Target, the ribonuclease VapC from a Nitrososphaerota archaeon: MKIFIDTSVLSDLKLPEVADEMVKRRLGADEFYLSAITHFQVLWGYSSAGLSAEKYERLLEVTEMGIAPVTRLDSEEAARMKPKRGDLLDALIAACVKRHDANIWTSDKDFLKFLPKARTRLV

Starting binder, a nanobody (VHH): QVQLQESGGGLVQPGGSLRLSCSASGSLSGIFVVGWYRQALGKQRELVANIFFGLDINYIDSVKGRFTISRDNAKNMVYLQMNSLKPEDTAVYFCNAKALSKGLSPGPPDYWGQGTQVTVSS

In silico complex, binder last:
Amino acid sequence: MKIFIDTSVLSDLKLPEVADEMVKRRLGADEFYLSAITHFQVLWGYSSAGLSAEKYERLLEVTEMGIAPVTRLDSEEAARMKPKRGDLLDALIAACVKRHDANIWTSDKDFLKFLPKARTRLV
Amino acid sequence: QVQLQESGGGLVQPGGSLRLSCSASGSLSGIFVVGWYRQALGKQRELVANIFFGLDINYIDSVKGRFTISRDNAKNMVYLQMNSLKPEDTAVYFCNAKALSKGLSPGPPDYWGQGTQVTVSS
């Protein structure tokens, strides 16, 4: 199964409980991803603060996190979701998750506006 | 949307310790930086420590080795353990959180607590 990590959960990836679960799921052939939008949000946060993203990039390498591109199909699907101005990025992320037939791990209940409960793990 | 409440300040002798706590409530999605700032009388507010995406922990030089920032995500708490306190650490300490924009809104909003006084005096 493909699992997308939202920015709200990224801070938890080094926690022993979360790290252990990720390892167990990879042994079961699960794959972990960030959308390209999520990746942009993190890098933009670092650049806006004038900080190096080196530790973040290393975490991606160590955890073997994939970066899923956002496509024209994702834009079209996100537009059909009719997101409000405050939800535009979430709709694009949700469209990417849906196209991959994936689940998302997030603490952001707003993803339930765009994805079924069965695809959304609220952590 | 986000409410921050500090506690744990007080009066302490040089060399003493305090642990500051910050309780976060409200809409916490998108919070990517949590941290502590301080403002001494007559000075500008300055960063003390922050946690960036839970990955990078930053301290100003004057507190390195003495202060430790941490968080408890299950309780939505941020802590600042302050050891080997010096008179120059006397200030109002503020909890801060920053959130990423999820849409066409202006840049990330800052959320601030009301502050807690720390006084280190002989």

The site was a largely helical face of VapC around Val42, Tyr46 and Leu59, together with loops carrying Arg85 and Asp108. All three of the nanobody's binding loops, CDR1 to CDR3, reached it. Residues are numbered sequentially along each chain, not by an antibody scheme.

Every structure and outcome here was computed, not measured. Each design was compared with the baseline, the best sequence up to that point.

## Design 1: Phe53Ile+Lys102Ile+Gly107Arg

In CDR2, Phe53 packed against the target's Val42 and Tyr46. In CDR3, Lys102 made backbone hydrogen bonds with VapC's Leu88 and Leu89 and a salt bridge with Asp90, while Gly107 had no stable contact.

The design scored below the baseline and was dropped. It gave no reliable pose, and the three mutations' effects could not be separated.

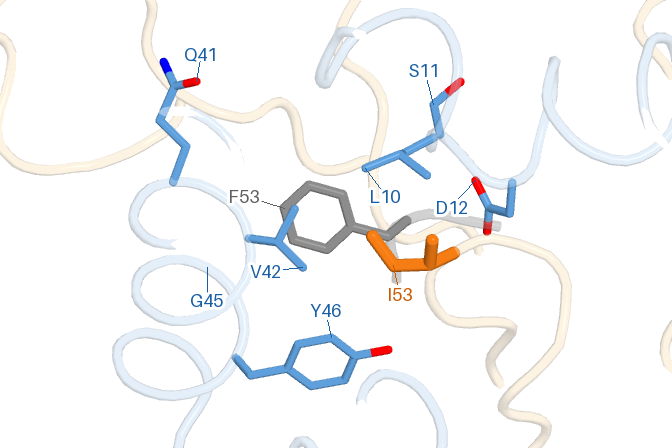
Phe53Ile near Val42, Gly45 and Tyr46, with the old side chain gray, the new one orange and target residues blue. Here and below, any dashes link polar atoms that lie close in one sampled model; only those that persist from model to model count as bonds in the text.

## Design 2: Phe52Val

The CDR2 residue Phe52 rested on the target's Tyr46, Ala49 and Leu51.

Valine scored above phenylalanine and entered the baseline. It kept Tyr46 and Leu51 but let go of Ala49, suggesting that a compact hydrophobic group fitted here more easily than a ring.

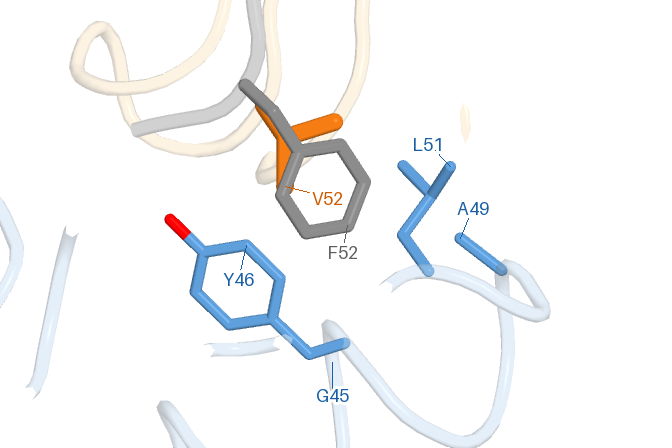
Phe52Val beside the target's Tyr46, Ala49 and Leu51.

## Design 3: Leu55Asp

Leu55, also in CDR2, lay against a hydrophobic patch formed by VapC's Leu10, Tyr56 and Leu59.

The mutant fell below the baseline. Asp55 left the patch for a salt bridge with the target's Lys14, while the binder's Leu100 and Pro108 picked up contacts with Val42 and Ser48, respectively. These gains apparently did not repay the lost hydrophobic packing.

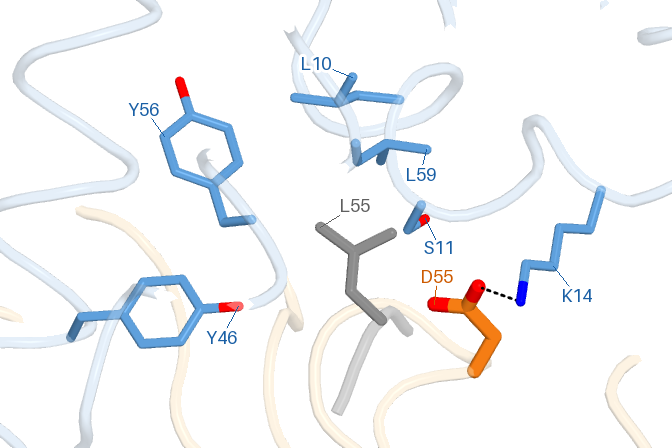
Leu55Asp among the target's Leu10, Lys14, Tyr56 and Leu59.

## Design 4: Ser105Met

In the baseline model, Ser105 of CDR3 hydrogen-bonded to the target's Arg85.

This design scored below the baseline, so serine stayed. Met105 found no lasting contact, and a long, greasy side chain may be a poor match for this polar spot.

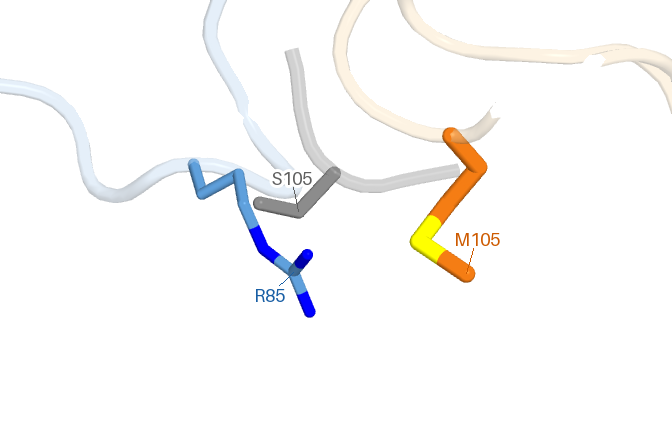
Ser105Met near the target's Arg85.

## Design 5: Gly30His+Val33Asn+Asp110Glu

The binder's Gly30 (CDR1) and Asp110 (CDR3) had no steady contact with VapC, and Val33 (CDR1) only grazed its Ala49.

Together, the mutations scored above the baseline, and all were carried forward. His30 and Glu110 made no steady contact either, and Asn33 still just brushed Ala49, so the contacts did not explain the gain.

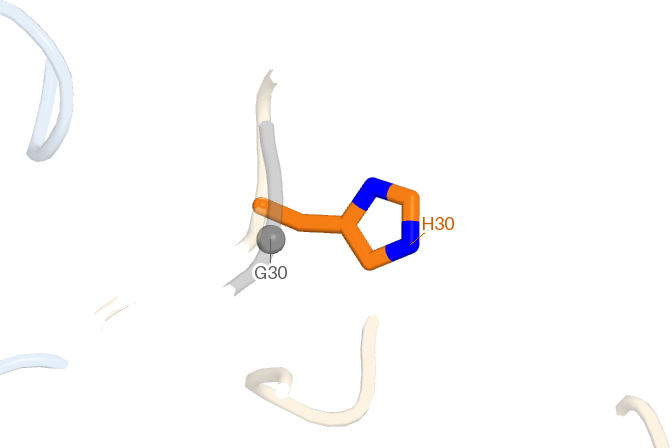
Gly30His, with no target residue close enough to be drawn.

## Design 6: Val52Ser+Leu104Lys+Ser105Trp

Val52 sat against the target's Tyr46 and Leu51. Leu104, in CDR3, packed on VapC's Arg85 and Leu88 and made a backbone hydrogen bond with Arg85. Ser105 no longer held a steady contact.

The combination landed far below the baseline. Ser52 retained only Tyr46, Lys104 traded its predecessor's contacts for Gly86, and Trp105 found no partner. Contacts shifted elsewhere too: the binder's Phe53 lost Thr7 and Gly45 and gained Ser11. Removing two hydrophobic side chains may have unsettled the pose, though no single mutation could be blamed.

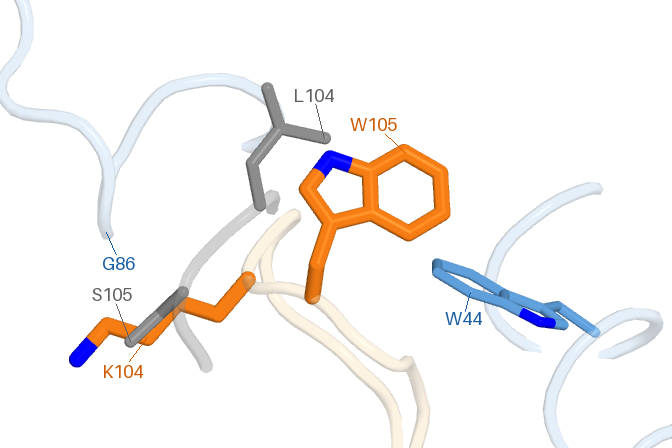
Leu104Lys and Ser105Trp with the target's Trp44 and Gly86, the old binder laid onto the new pose.

## Design 7: Leu104Glu+Ser105Glu

The binder's Leu104, which leaned on Arg85 and Leu88, was replaced again, along with the unengaged Ser105.

The pair scored below the baseline and was discarded. Glu104 touched the target's Arg85 and hydrogen-bonded to the Gly86 backbone, but lost Leu88 and the backbone bond to Arg85. Glu105 made no stable contact. The binder's Lys102 also lost its backbone bonds to Leu88 and Leu89, hinting that leucine had helped hold this stretch of CDR3 in place.

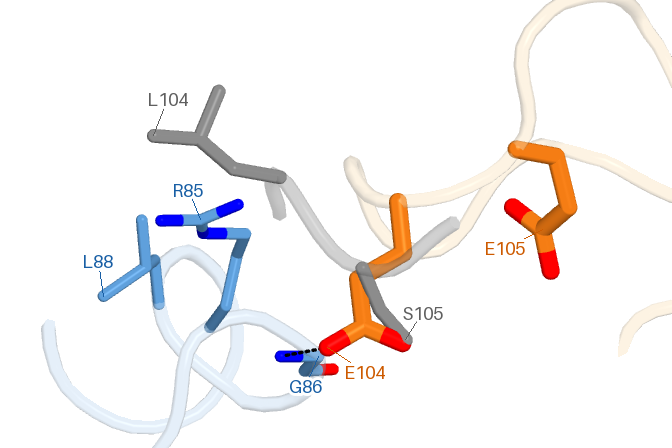
Leu104Glu and Ser105Glu near the target's Arg85, Gly86 and Leu88.

## Design 8: Phe53Tyr

By now, the ring of Phe53 nestled among VapC's Thr7, Leu10, Val42, Gly45 and Tyr46.

Tyrosine came in below the baseline. It preserved that packing and added a hydrogen bond to the target's Gln41 backbone, while the binder's Ser29 lost touch with Asp108. Burying a hydroxyl means stripping away its water, which may have cost more than the new bond returned.

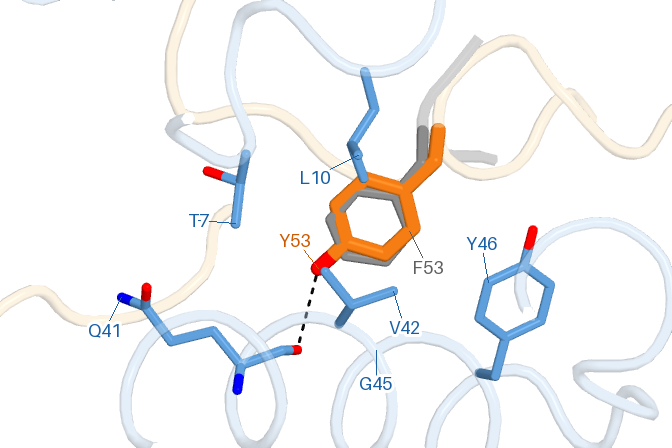
Phe53Tyr among the target's Thr7, Leu10, Gln41, Val42, Gly45 and Tyr46.

## Design 9: Leu55Thr

Leu55 was packed against the target's Leu10, Ser11, Lys14, Tyr56 and Leu59.

Threonine put the design far below the baseline. Thr55 reached only Lys14. The binder's Phe53 lost Thr7, and its Asp56 gave up a hydrogen bond to Tyr46 while gaining a salt bridge with Lys55. As with aspartate, a shorter, more polar side chain seemed unable to cover the hydrophobic patch.

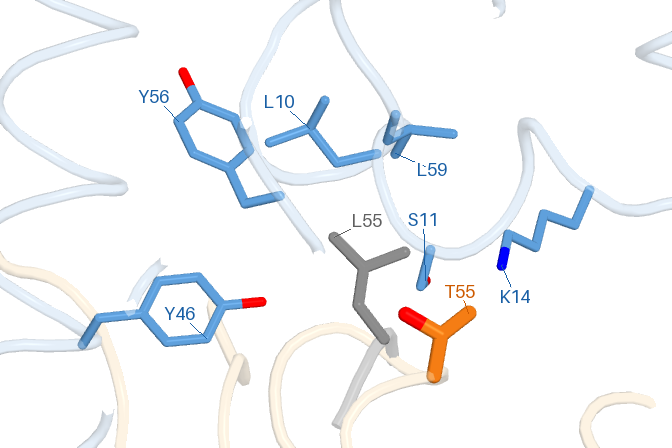
Leu55Thr with the target's Leu10, Lys14, Tyr56 and Leu59.

## Design 10: Asp56Thr

Asp56 of CDR2 hydrogen-bonded to the target's Tyr46 and packed against both Tyr46 and Lys55.

The mutation scored above the baseline and was kept. Thr56 lost the Lys55 contact but maintained both interactions with Tyr46. A neutral hydroxyl may supply the hydrogen bond at a lower desolvation cost than a carboxylate.

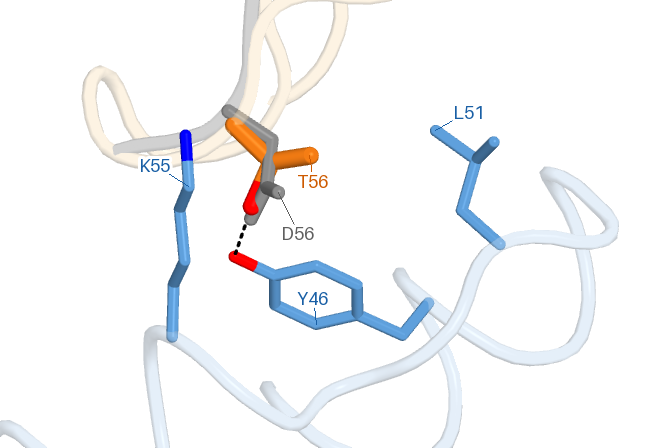
Asp56Thr beside the target's Tyr46, Leu51 and Lys55.

## Design 11: Lys102Gln

Besides its backbone bonds to Leu88 and Leu89, the binder's Lys102 now formed salt bridges with VapC's Asp90 and Asp108.

Glutamine scored about level with lysine, and the baseline stood. Gln102 kept those backbone bonds and touched Gly86, but the salt bridges vanished, as did the bond from the binder's Leu104 to Arg85. The backbone pairing at position 102 probably mattered more than the charge.

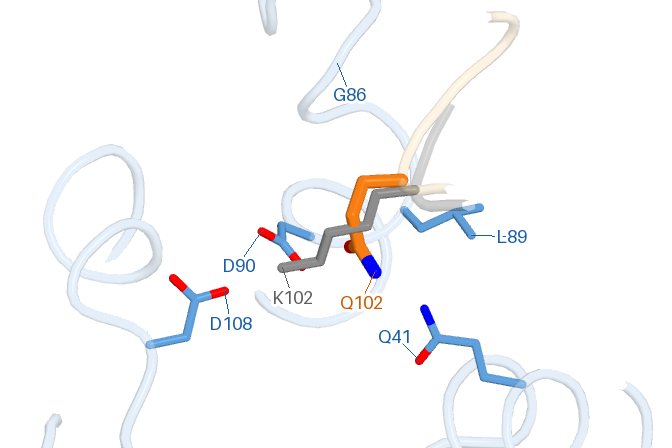
Lys102Gln near the target's Gly86, Leu89, Asp90 and Asp108.

## Design 12: Ile31Val+Ser105Asp

Neither Ile31 in CDR1 nor Ser105 in CDR3 had a steady hold on the target.

This design rose above the baseline and replaced it. Val31 stayed out of contact, and Asp105 only skimmed VapC's Arg85 and Gly86. A negative charge near Arg85 might have helped, but no salt bridge appeared and neither mutation was tried alone.

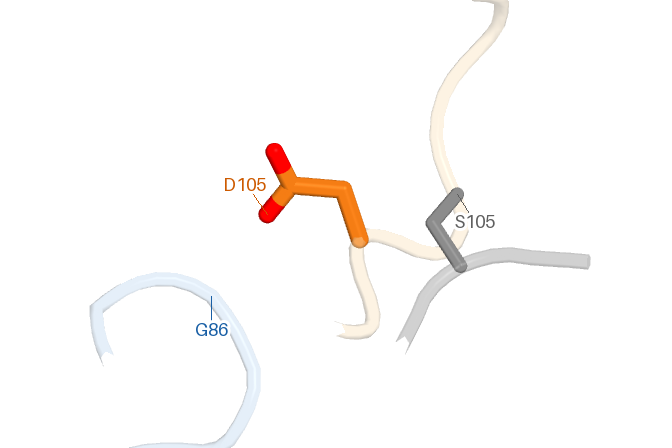
Ser105Asp near the target's Gly86.

## Design 13: Gly54Thr

The backbone of Gly54, in CDR2, hydrogen-bonded to the target's Lys14.

The result was below the baseline. Thr54 packed against Ser11 and lost the Lys14 bond. In CDR1, His30 gained a hydrogen bond to Asp108, while Phe32 lost Trp44. Glycine may permit a backbone shape that branched threonine adopts poorly.

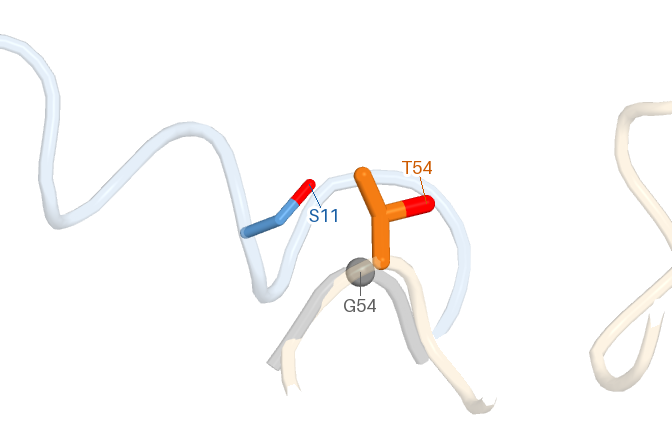
Gly54Thr beside the target's Ser11.

## Design 14: His30Arg+Glu110Asp

The binder's His30 lay at the fringe of the target's Asp108 and Asp110. Its own Glu110, here returned to the starting aspartate, had no steady contact.

The design scored roughly even with the baseline and was not adopted. Arg30 formed salt bridges with VapC's Asp87, Asp90, Asp108 and Asp110, while the binder's Asp110 remained unengaged. Desolvating the charges may have cancelled their attraction, or the two mutations may have offset each other.

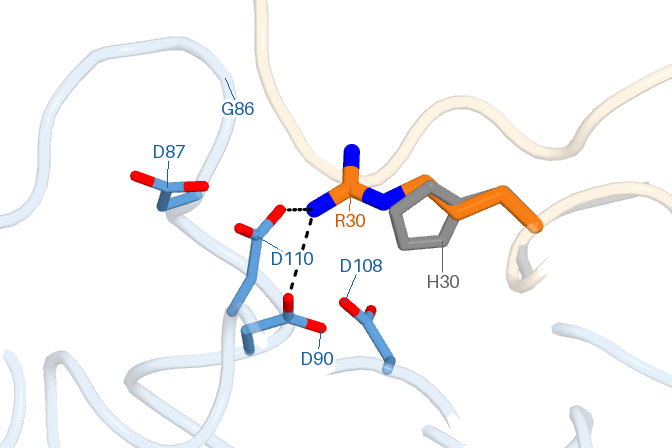
His30Arg with the target's Asp87, Asp90, Asp108 and Asp110.

## Design 15: Thr56Ile

The binder's Thr56 both packed against and hydrogen-bonded to the target's Tyr46.

Isoleucine scored far below the baseline. No dependable pose emerged, so its contacts could not be read. Since aspartate and threonine both bonded to Tyr46, the missing polar group was a plausible cause, though the added bulk may have contributed.

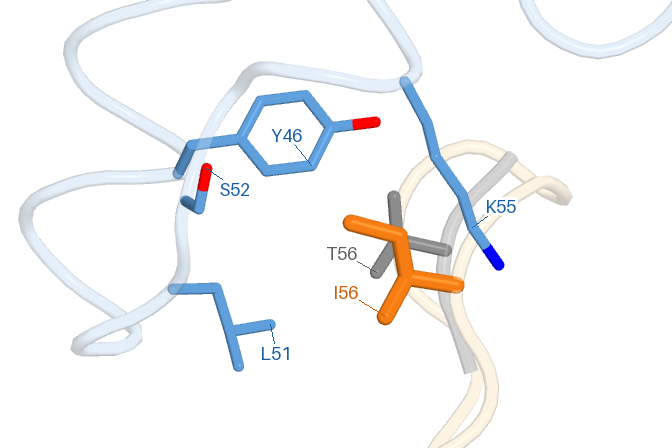
Thr56Ile near the target's Tyr46, Leu51, Ser52 and Lys55.

## What the predictions favored

Design 12 was the best overall, scoring far above the start with a confidently modelled interface. It carried Gly30His+Ile31Val+Val33Asn+Phe52Val+Asp56Thr+Ser105Asp+Asp110Glu.

Final sequence: QVQLQESGGGLVQPGGSLRLSCSASGSLSHVFNVGWYRQALGKQRELVANIVFGLTINYIDSVKGRFTISRDNAKNMVYLQMNSLKPEDTAVYFCNAKALSKGLDPGPPEYWGQGTQVTVSS

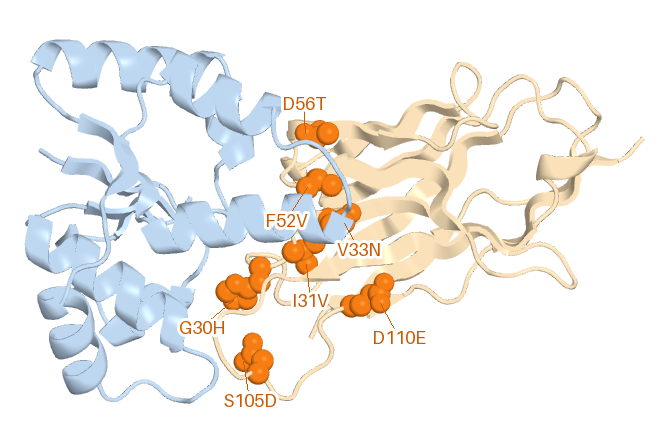
The final complex, with the target pale blue, the binder pale orange and side chains that differ from the start as orange spheres.

The predictions favored a closely fitted CDR2. That meant a compact hydrophobic residue at 52 against the target's Tyr46 and Leu51, phenylalanine at 53 over Val42 and Gly45, glycine at 54 beside Lys14, and leucine at 55 on Tyr56 and Leu59. Binder position 56 did best with a small, neutral hydrogen-bonding partner for Tyr46.

In CDR3, the models favored backbone pairing of position 102 with VapC's Leu88 and Leu89, through either lysine or glutamine, and apparently leucine at 104 against Arg85 and Leu88. The binder's Ser29, Phe32 and Leu100 also contacted the target but were never varied.

The changes to avoid were short polar residues at 55, a hydroxyl on the ring at 53, threonine at 54, isoleucine at 56, methionine at 105 and, less certainly, a charge at 104. Extra salt bridges did not reliably improve predicted binding, and were no substitute for hydrophobic fit.